The starting design is an 86-residue minibinder set against SecB, the preprotein translocase subunit, from Micrococcales.

Target sequence: MLPVVELTEIKVYEITGRRIDDPDAAVEPEQSLDVQARGSENWFETRVKLSVDTSEAQLLADVGAVFTFSEPLKVPQVAAGEFVEKVGVMAVYPFLREHIFTTAGRLGVAPPVLGLLRAGTFTIASDQQDSDR

Starting binder: GVKSKTYEIGDGTAILYVERLSEDRARISALYIDKDSKGTLKEYPSTPWDIDENSDDNLRFIFVFLNSNGDLVVLTVEWKEIKKLL

Structure prediction before any mutation:
């Protein structure tokens, strides 16, 4: 991971948007982030789905960033979570923001204000067991 | 159909969902239910992935959640476990 990690591909899985005219729809803007990853010793893909619901639209972008390593790495589960948080999500997020912004424009609605991801706002729990860290 | 498996992790439960779509595609997704389950959980959209049953057993799927305290909860599932649900 640390020696040489290269972002080799950005994959767009889904971009969708729909206007909402129902006054009983979402009253407050909501956003949610679904983070998944997969990989093996010499590659790793972080995939992030960003859903943004506003009073005017439902917007979604689903994008993956593929990283390759110069040498095989075996990464403990805790370190994999930290990589996803600190490298993977940060690499994908600008693409998600651009897609959401562009889709809002195509629908003729105001682009949503997306939350900032701040370093240090996450604490990593132990892997699948709640035993130790 | 959709198959699932539950994992106890952190102060909650993760549920893995696997649904085979074709020989080379499957929906593989997960959701997390923490101790504060007062309806803040959103149904996660199924996430379709291209799959290859001959993938190396070192292949892993990783799911990252935020619990109600803002902590990351990480579930790692090995490919061999995914294959059992295909």
């Amino acid at each position: 991971m640390l020696p040489v990690v290269e972002l080799t591909e950005i994959k767009v899985y889904e971009i969708t948007g729909r206007r909402i005219d129902d006054p009983d729809a979402a009253v407050e803007p909501e956003q949610s982030l679904d983070v998944q990853a997969r990989g093996s010793e010499n590659w790793f893909e972080t995939r992030v789905k960003l859903s943004v619901d506003t009073s005017e639209a439902q917007l979604l972008a689903d994008v993956g960033a593929v990283f390759t390593f110069s040498e095989p790495l075996k990464v403990p589960q805790v370190a994999a979570g930290e990589f996803v948080e600190k490298v993977g999500v940060m690499a994908v997020y600008p693409f998600l923001r651009e897609h959401i912004f562009t889709t809002a424009g195509r629908l003729g609605v105001a682009p949503p204000v997306l939350g900032l991801l701040r370093a240090g706002t996450f604490t990593i729990a132990s892997d699948q067991q709640d035993s130790d860290r | 159909g959709v198959k699932s498996k539950t994992y106890e992790i952190g102060d909650g439960t993760a549920i893995l969902y696997v649904e085979r779509l074709s020989e080379d595609r499957a929906r593989i997704s997960a959701l997390y239910i923490d101790k504060d389950s007062k309806g803040t959980l959103k149904e996660y959209p199924s996430t379709p992935w291209d799959i290859d049953e001959n993938s190396d057993d070192n292949l892993r799927f990783i799911f990252v959640f935020l619990n109600s305290n803002g902590d990351l909860v990480v579930l790692t599932v090995e490919w061999k476990e995914i294959k059992k649900l295909l």

The binder's sixth strand pairs with a target strand, with backbone hydrogen bonds from binder Arg60, Ile62 and Val64 to target Gly39, Ala37 and Val35. On one side, binder Trp49 lies against target Arg38, Glu45 and Arg47. On the other, the seventh strand meets a target helix and the loop around Phe122. All structures and binding effects here are computational predictions, not experimental measurements.

## Variant 1: Trp49→Asp

Trp49→Asp, compared with the starting design, is predicted to reduce affinity sharply. In the fifth strand, tryptophan hydrogen-bonds to target Gln36 and covers Arg38, Glu45 and Arg47. With aspartate, no reliable pose emerges. These long target side chains probably need a broad ring to rest against, which a small carboxylate cannot supply.

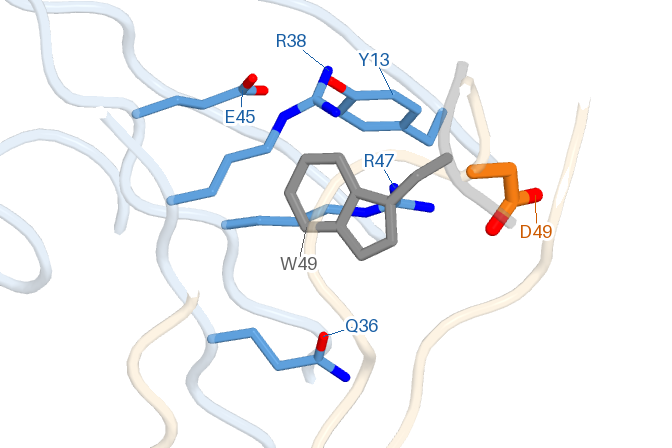
Trp49→Asp laid onto the earlier pose near target Gln36, Arg38, Glu45 and Arg47, with the old side chain gray, the new one orange and target residues blue. Dashes in these pictures mark polar contacts in a single prediction; some don't hold up in repeat predictions, and the text doesn't count them.

## Variant 2: Lys42→Arg

For Lys42→Arg, predicted binding is on par with the starting design. This fourth-strand lysine only grazes target Glu30, and arginine finds no lasting partner, so exchanging positive side chains here seems to matter little.

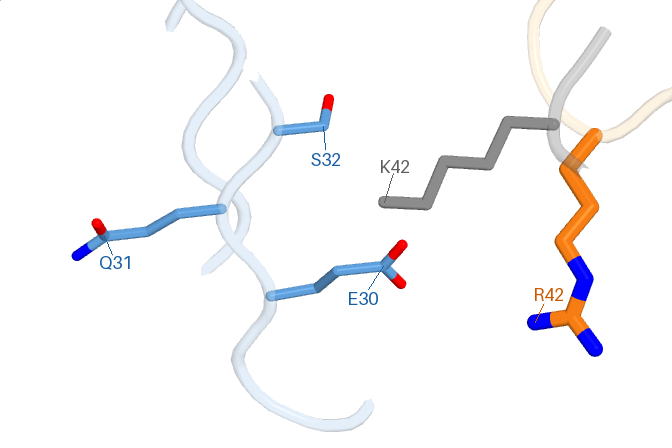
Lys42→Arg near target Glu30, Gln31 and Ser32.

## Variant 3: Gly10→Asn + Trp49→Tyr

The Gly10→Asn + Trp49→Tyr variant is modelled to bind far worse, and its placement is uncertain. Gly10 sits in a loop with no steady target contact. Tyrosine's smaller ring may cover the target's Arg38 patch poorly, although losing a flexible glycine could also strain the binder. The starting design remains the current lead.

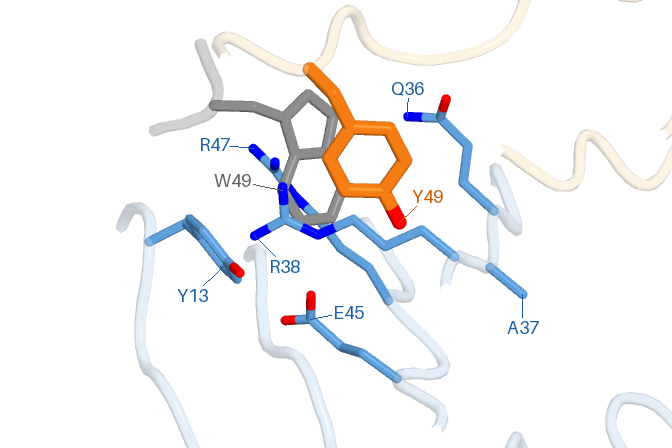
Trp49→Tyr near target Gln36, Arg38, Glu45 and Arg47.

## Variant 4: Arg60→Phe + Leu72→Asn

Checked computationally, Arg60→Phe + Leu72→Asn looks like an upgrade. Phe60 keeps the backbone bond to target Gly39 and trades arginine's hydrogen bond to the Val75 backbone for packing against Gly39 and Phe44, a nonpolar spot that plausibly suits a ring. In the seventh strand, Asn72 still touches target Phe122 but gives up leucine's contact with Glu85 and backbone pairing with Thr123. Neither substitution is tested alone, and both enter the current lead.

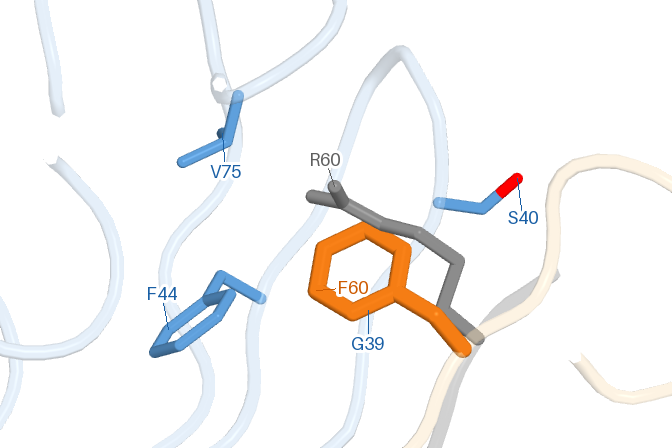
Arg60→Phe beside target Gly39, Ser40, Phe44 and Val75.

## Variant 5: Asp50→Asn + Leu66→Ile

Asp50→Asn + Leu66→Ile is expected to weaken binding. Position 50 keeps its backbone bond to target Arg38, and position 66 still only skims the Phe122 loop, yet the binder shifts. Removing a negative charge near Arg38 might contribute, but the contacts offer no clear explanation.

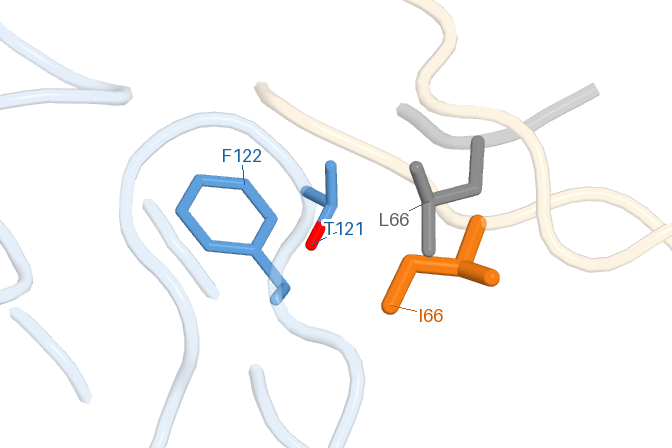
Leu66→Ile near target Thr121 and Phe122.

## Variant 6: Glu8→Ser + Val64→Thr

Glu8→Ser + Val64→Thr is predicted to lower affinity relative to the current lead. Position 8 has no steady contact before or after. Thr64 stays paired with target Val35 and adds a hydrogen bond to its backbone, but loses valine's packing on Phe122. Binder Thr47 and Pro48 also lose bonds to the target. A hydroxyl may be unwelcome in the greasy surroundings of position 64.

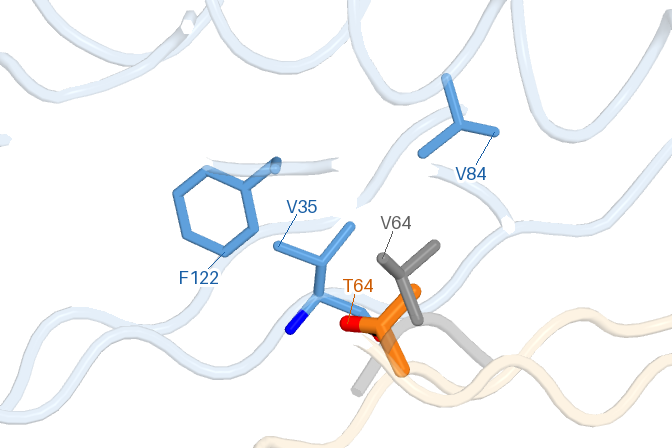
Val64→Thr among target Val35, Val84 and Phe122.

## Variant 7: Tyr7→Ser + Ile9→Leu

With Tyr7→Ser + Ile9→Leu, computed binding is weaker than the current lead's. Neither first-strand position holds the target steadily in either design. Binder Asp56 gains a hydrogen bond to target Ser40, while Thr47 and Pro48 lose theirs to Gln36 and Arg47. The effect seems indirect, perhaps arising within the binder's own fold.

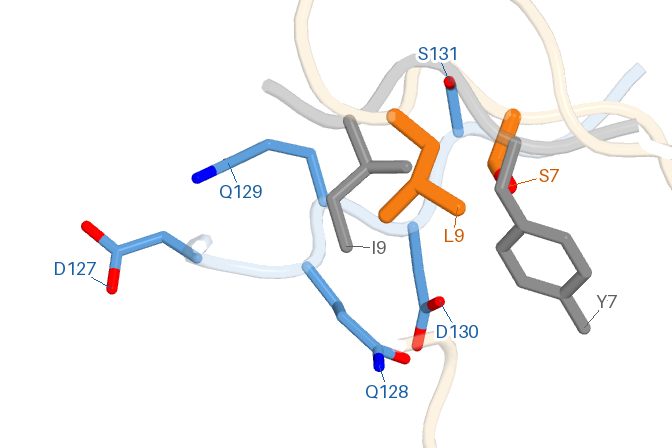
Tyr7→Ser + Ile9→Leu near target Asp127 through Ser131.

## Variant 8: Thr47→Ser

The Thr47→Ser variant is predicted to bind better. This loop threonine hydrogen-bonds to target Gln36 and packs on Gln36 and Arg47. Serine bonds to Asp34 and Lys49, while its backbone engages Asp34 and Gln36. Shedding a methyl group probably lets the loop settle into this polar patch. Binder Trp49 also gains packing on Gln36, though Asp50 loses its bond to Arg38. Ser47 joins the current lead.

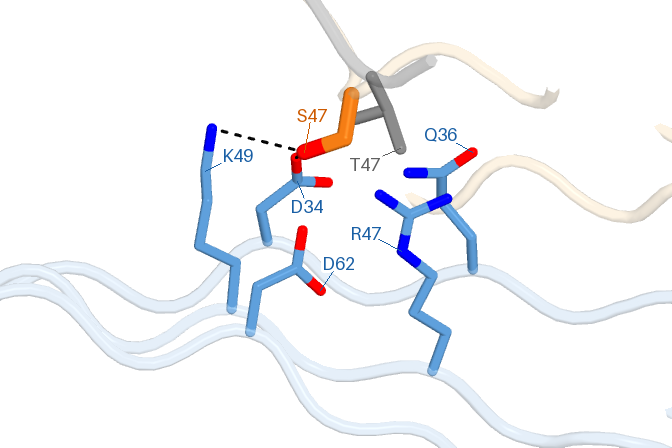
Thr47→Ser among target Asp34, Gln36, Arg47 and Lys49.

## Variant 9: Phe61→Arg

In the calculations, Phe61→Arg looks like a major downgrade. The sixth-strand phenylalanine packs against target Arg38. Arginine still reaches that residue, but puts one positive charge beside another, and repulsion is a likely cost. Binder Asp56 and Phe60 also lose hold of target Ser40.

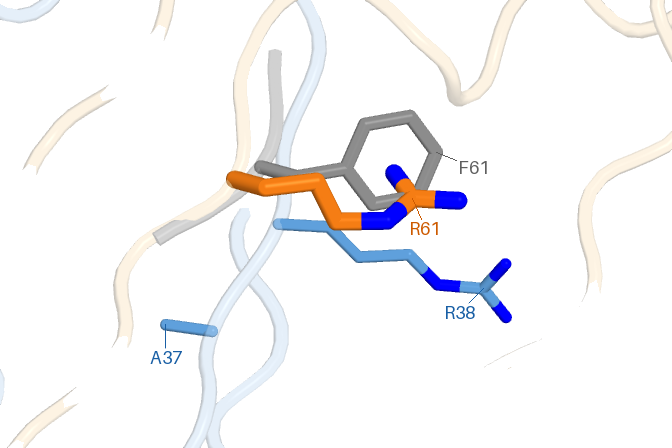
Phe61→Arg beside target Ala37 and Arg38.

## Variant 10: Ile51→Val + Leu59→Met

Ile51→Val + Leu59→Met is expected to improve binding. Val51 gives up isoleucine's faint touch on target Arg38. In the loop before the sixth strand, Met59 keeps leucine's packing on target Trp43 but not on Gly39, and binder Ser47 lets go of Asp34. Flexible methionine may fit the tryptophan ring more comfortably, though the contacts do not account for the gain. Both substitutions pass into the current lead.

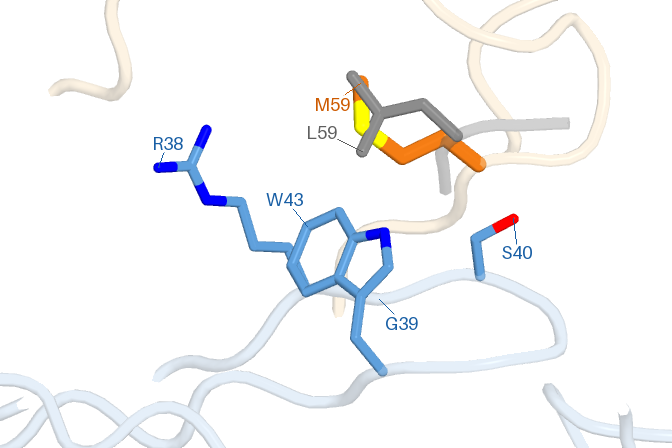
Leu59→Met near target Gly39, Ser40 and Trp43.

## Variant 11: Glu78→Thr

Glu78→Thr, compared with the current lead, is predicted to reduce affinity. This seventh-strand glutamate rests against Gln77 in the target helix, and the shorter, branched threonine does not. New hydrogen bonds from binder Ser47 and Trp49 evidently fail to compensate.

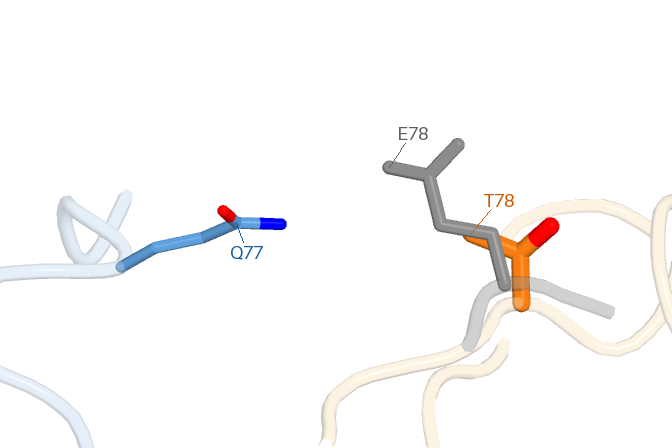
Glu78→Thr near target Gln77.

## Variant 12: Glu78→Tyr

For Glu78→Tyr, modelled binding is weaker than the current lead's. Tyrosine also loses target Gln77, so length alone seems insufficient, and glutamate's flexibility or charge may matter. The binder shifts too, breaking the links from its Lys5 and Thr6 to Asp130 and Ser131 in the target's tail.

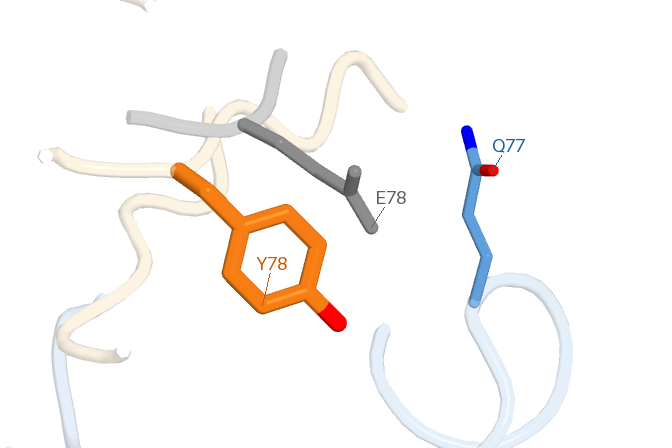
Glu78→Tyr near target Gln77.

## Variant 13: Glu8→Lys + Asp34→Glu

The Glu8→Lys + Asp34→Glu variant is computed to bind worse. In the current lead, binder Glu8 pairs backbone to backbone with target Gln129. Lysine loses that pairing, and binder Lys5 stops packing on Asp130. Binder position 34 has no steady contact either way. The charge reversal may unsettle the first strand, but its effect is not isolated.

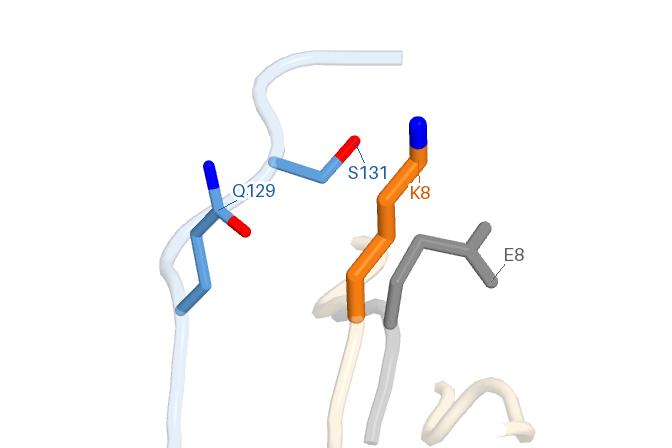
Glu8→Lys near target Gln129 and Ser131.

## Variant 14: Lys38→Asp + Ile62→Leu

Checked by computation, Lys38→Asp + Ile62→Leu looks like a wash. Binder loop position 38 makes no lasting contact. Leu62 keeps the backbone bond to target Ala37 and the packing on Ala80, though it no longer packs on Ala37. Binder Lys5 and Thr6 release the target's tail, perhaps offset by new contacts with Gln36 and Glu41. The current lead stands.

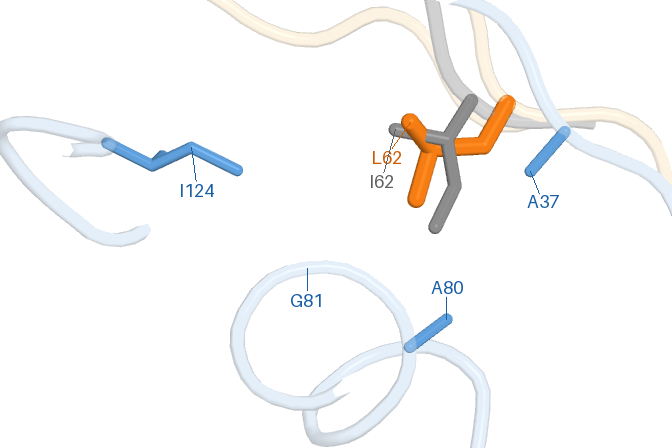
Ile62→Leu among target Ala37, Ala80, Gly81 and Ile124.

## Variant 15: Asp56→Ser + Val74→Thr

Asp56→Ser + Val74→Thr is expected to weaken binding severely, leaving no dependable pose. In the current lead, loop residue Asp56 hydrogen-bonds to target Ser40, and seventh-strand Val74 packs on Ile124. The pair shortens a polar side chain and brings a hydroxyl to a hydrophobic contact, and either could be costly.

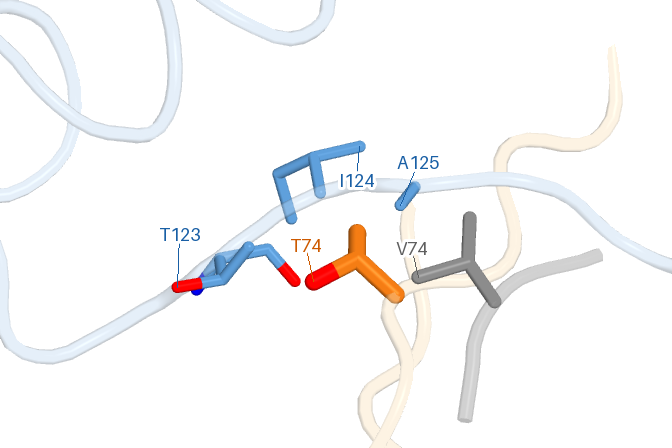
Val74→Thr laid onto the earlier pose beside target Thr123, Ile124 and Ala125.

## Variant 16: Asp56→Ser + Phe61→Trp

Asp56→Ser + Phe61→Trp is predicted to lower affinity. Ser56 loses the bond to target Ser40. Trp61 still packs on Arg38, but the binder shifts and its Lys5 and Thr6 leave the tail. The larger ring may be awkward here, although Asp56→Ser, common to this variant and the previous one, could also be responsible.

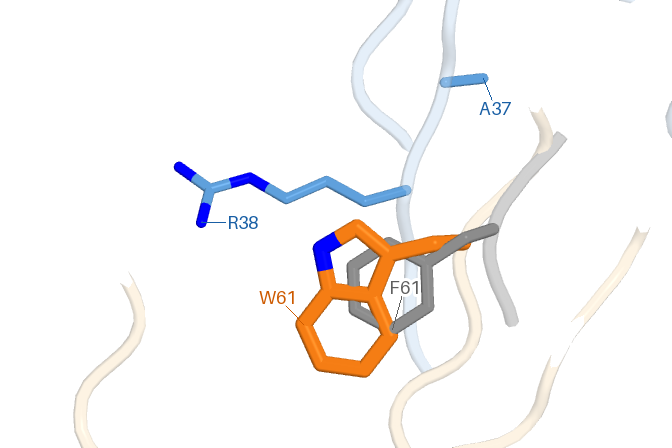
Phe61→Trp beside target Ala37 and Arg38.

## Variant 17: Val64→Ala + Asn72→Arg

With Val64→Ala + Asn72→Arg, predicted binding falls below the current lead's. Ala64 stays paired with target Val35 but no longer reaches Ile124, and Arg72 loses asparagine's contact with Phe122. As with threonine earlier, replacing Val64 costs nonpolar packing, though again a second substitution clouds the cause.

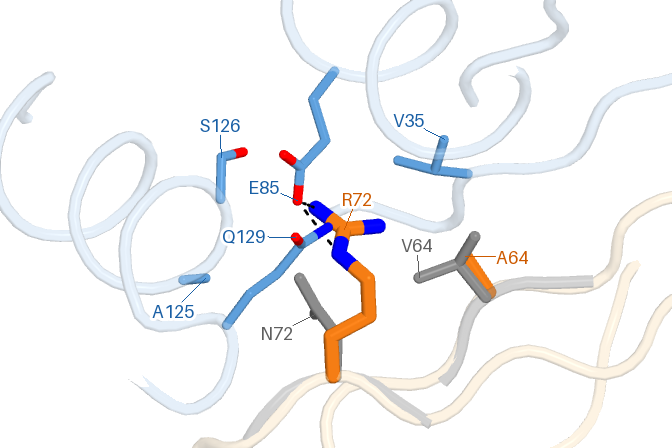
Asn72→Arg + Val64→Ala near target Val35, Glu85 and Ala125, with the old binder laid onto the new pose.

## Variant 18: Trp49→Tyr + Thr76→Ser

The Trp49→Tyr + Thr76→Ser variant is modelled to bind far worse. Tyr49 keeps target Gln36, Arg38 and Arg47 but misses Ala37 and Glu45. Ser76 still touches Gln77 but loses the backbone bond to Gln128, and binder Thr6, Glu8 and Ile9 detach from the tail. Every replacement of Trp49 accompanies a large predicted loss, suggesting that its full ring system matters.

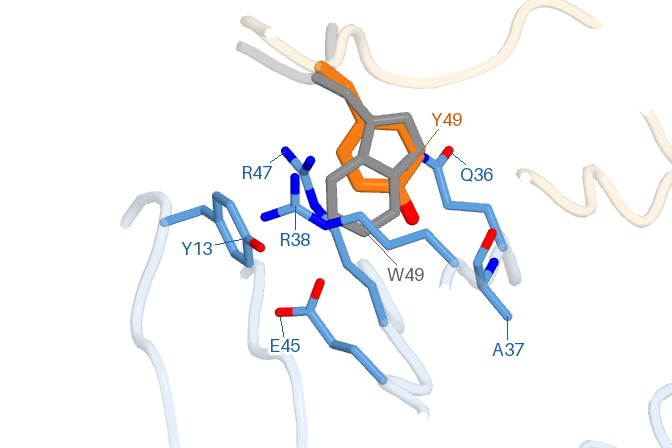
Trp49→Tyr against target Gln36, Ala37, Arg38, Glu45 and Arg47.

## The final design

The best design overall is variant 10, which carries Thr47→Ser, Ile51→Val, Leu59→Met, Arg60→Phe and Leu72→Asn. It is predicted to bind far better than the start, and its modelled interface is confident.

Final binder: GVKSKTYEIGDGTAILYVERLSEDRARISALYIDKDSKGTLKEYPSSPWDVDENSDDNMFFIFVFLNSNGDNVVLTVEWKEIKKLL

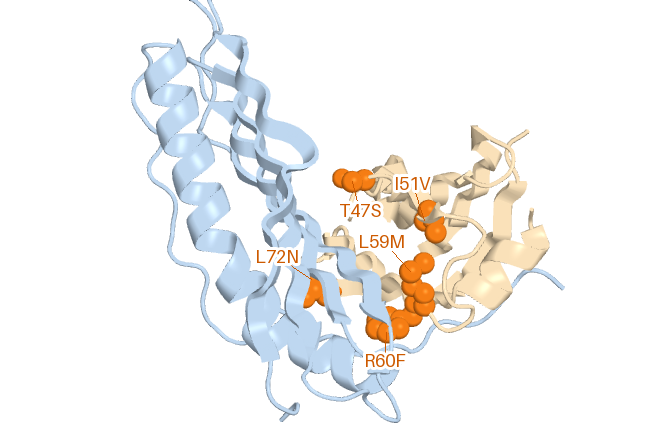
The whole final complex, with the target pale blue, the binder pale orange and side chains that differ from the start as orange spheres.

## What this target wants

The predictions favor a binder strand that pairs with target Val35, Ala37 and Gly39 and carries nonpolar side chains. Binder Phe60 nestles between target Phe44 and the helix at Pro76 to Ala80, isoleucine or leucine serves at 62, and Val64 and Val74 meet target Ile124. Nearby, Met59 rests on target Trp43.

Around target Arg38, the predictions favor tryptophan at binder position 49 and phenylalanine at 61. The edges suit polar residues: a small serine at 47 facing target Gln36 and Lys49, glutamate at 78 against Gln77, and probably aspartate at 56 for Ser40. The first strand's hold on the target's tail may help, but one variant partly loses it at no predicted net cost.

The clearest things to avoid, judging from single substitutions, are a small acidic residue in place of Trp49, a positive charge at 61 beside target Arg38, and threonine or tyrosine at 78. Paired substitutions also argue, less firmly, against tyrosine at 49, a smaller or more polar residue at 64, and threonine at 74.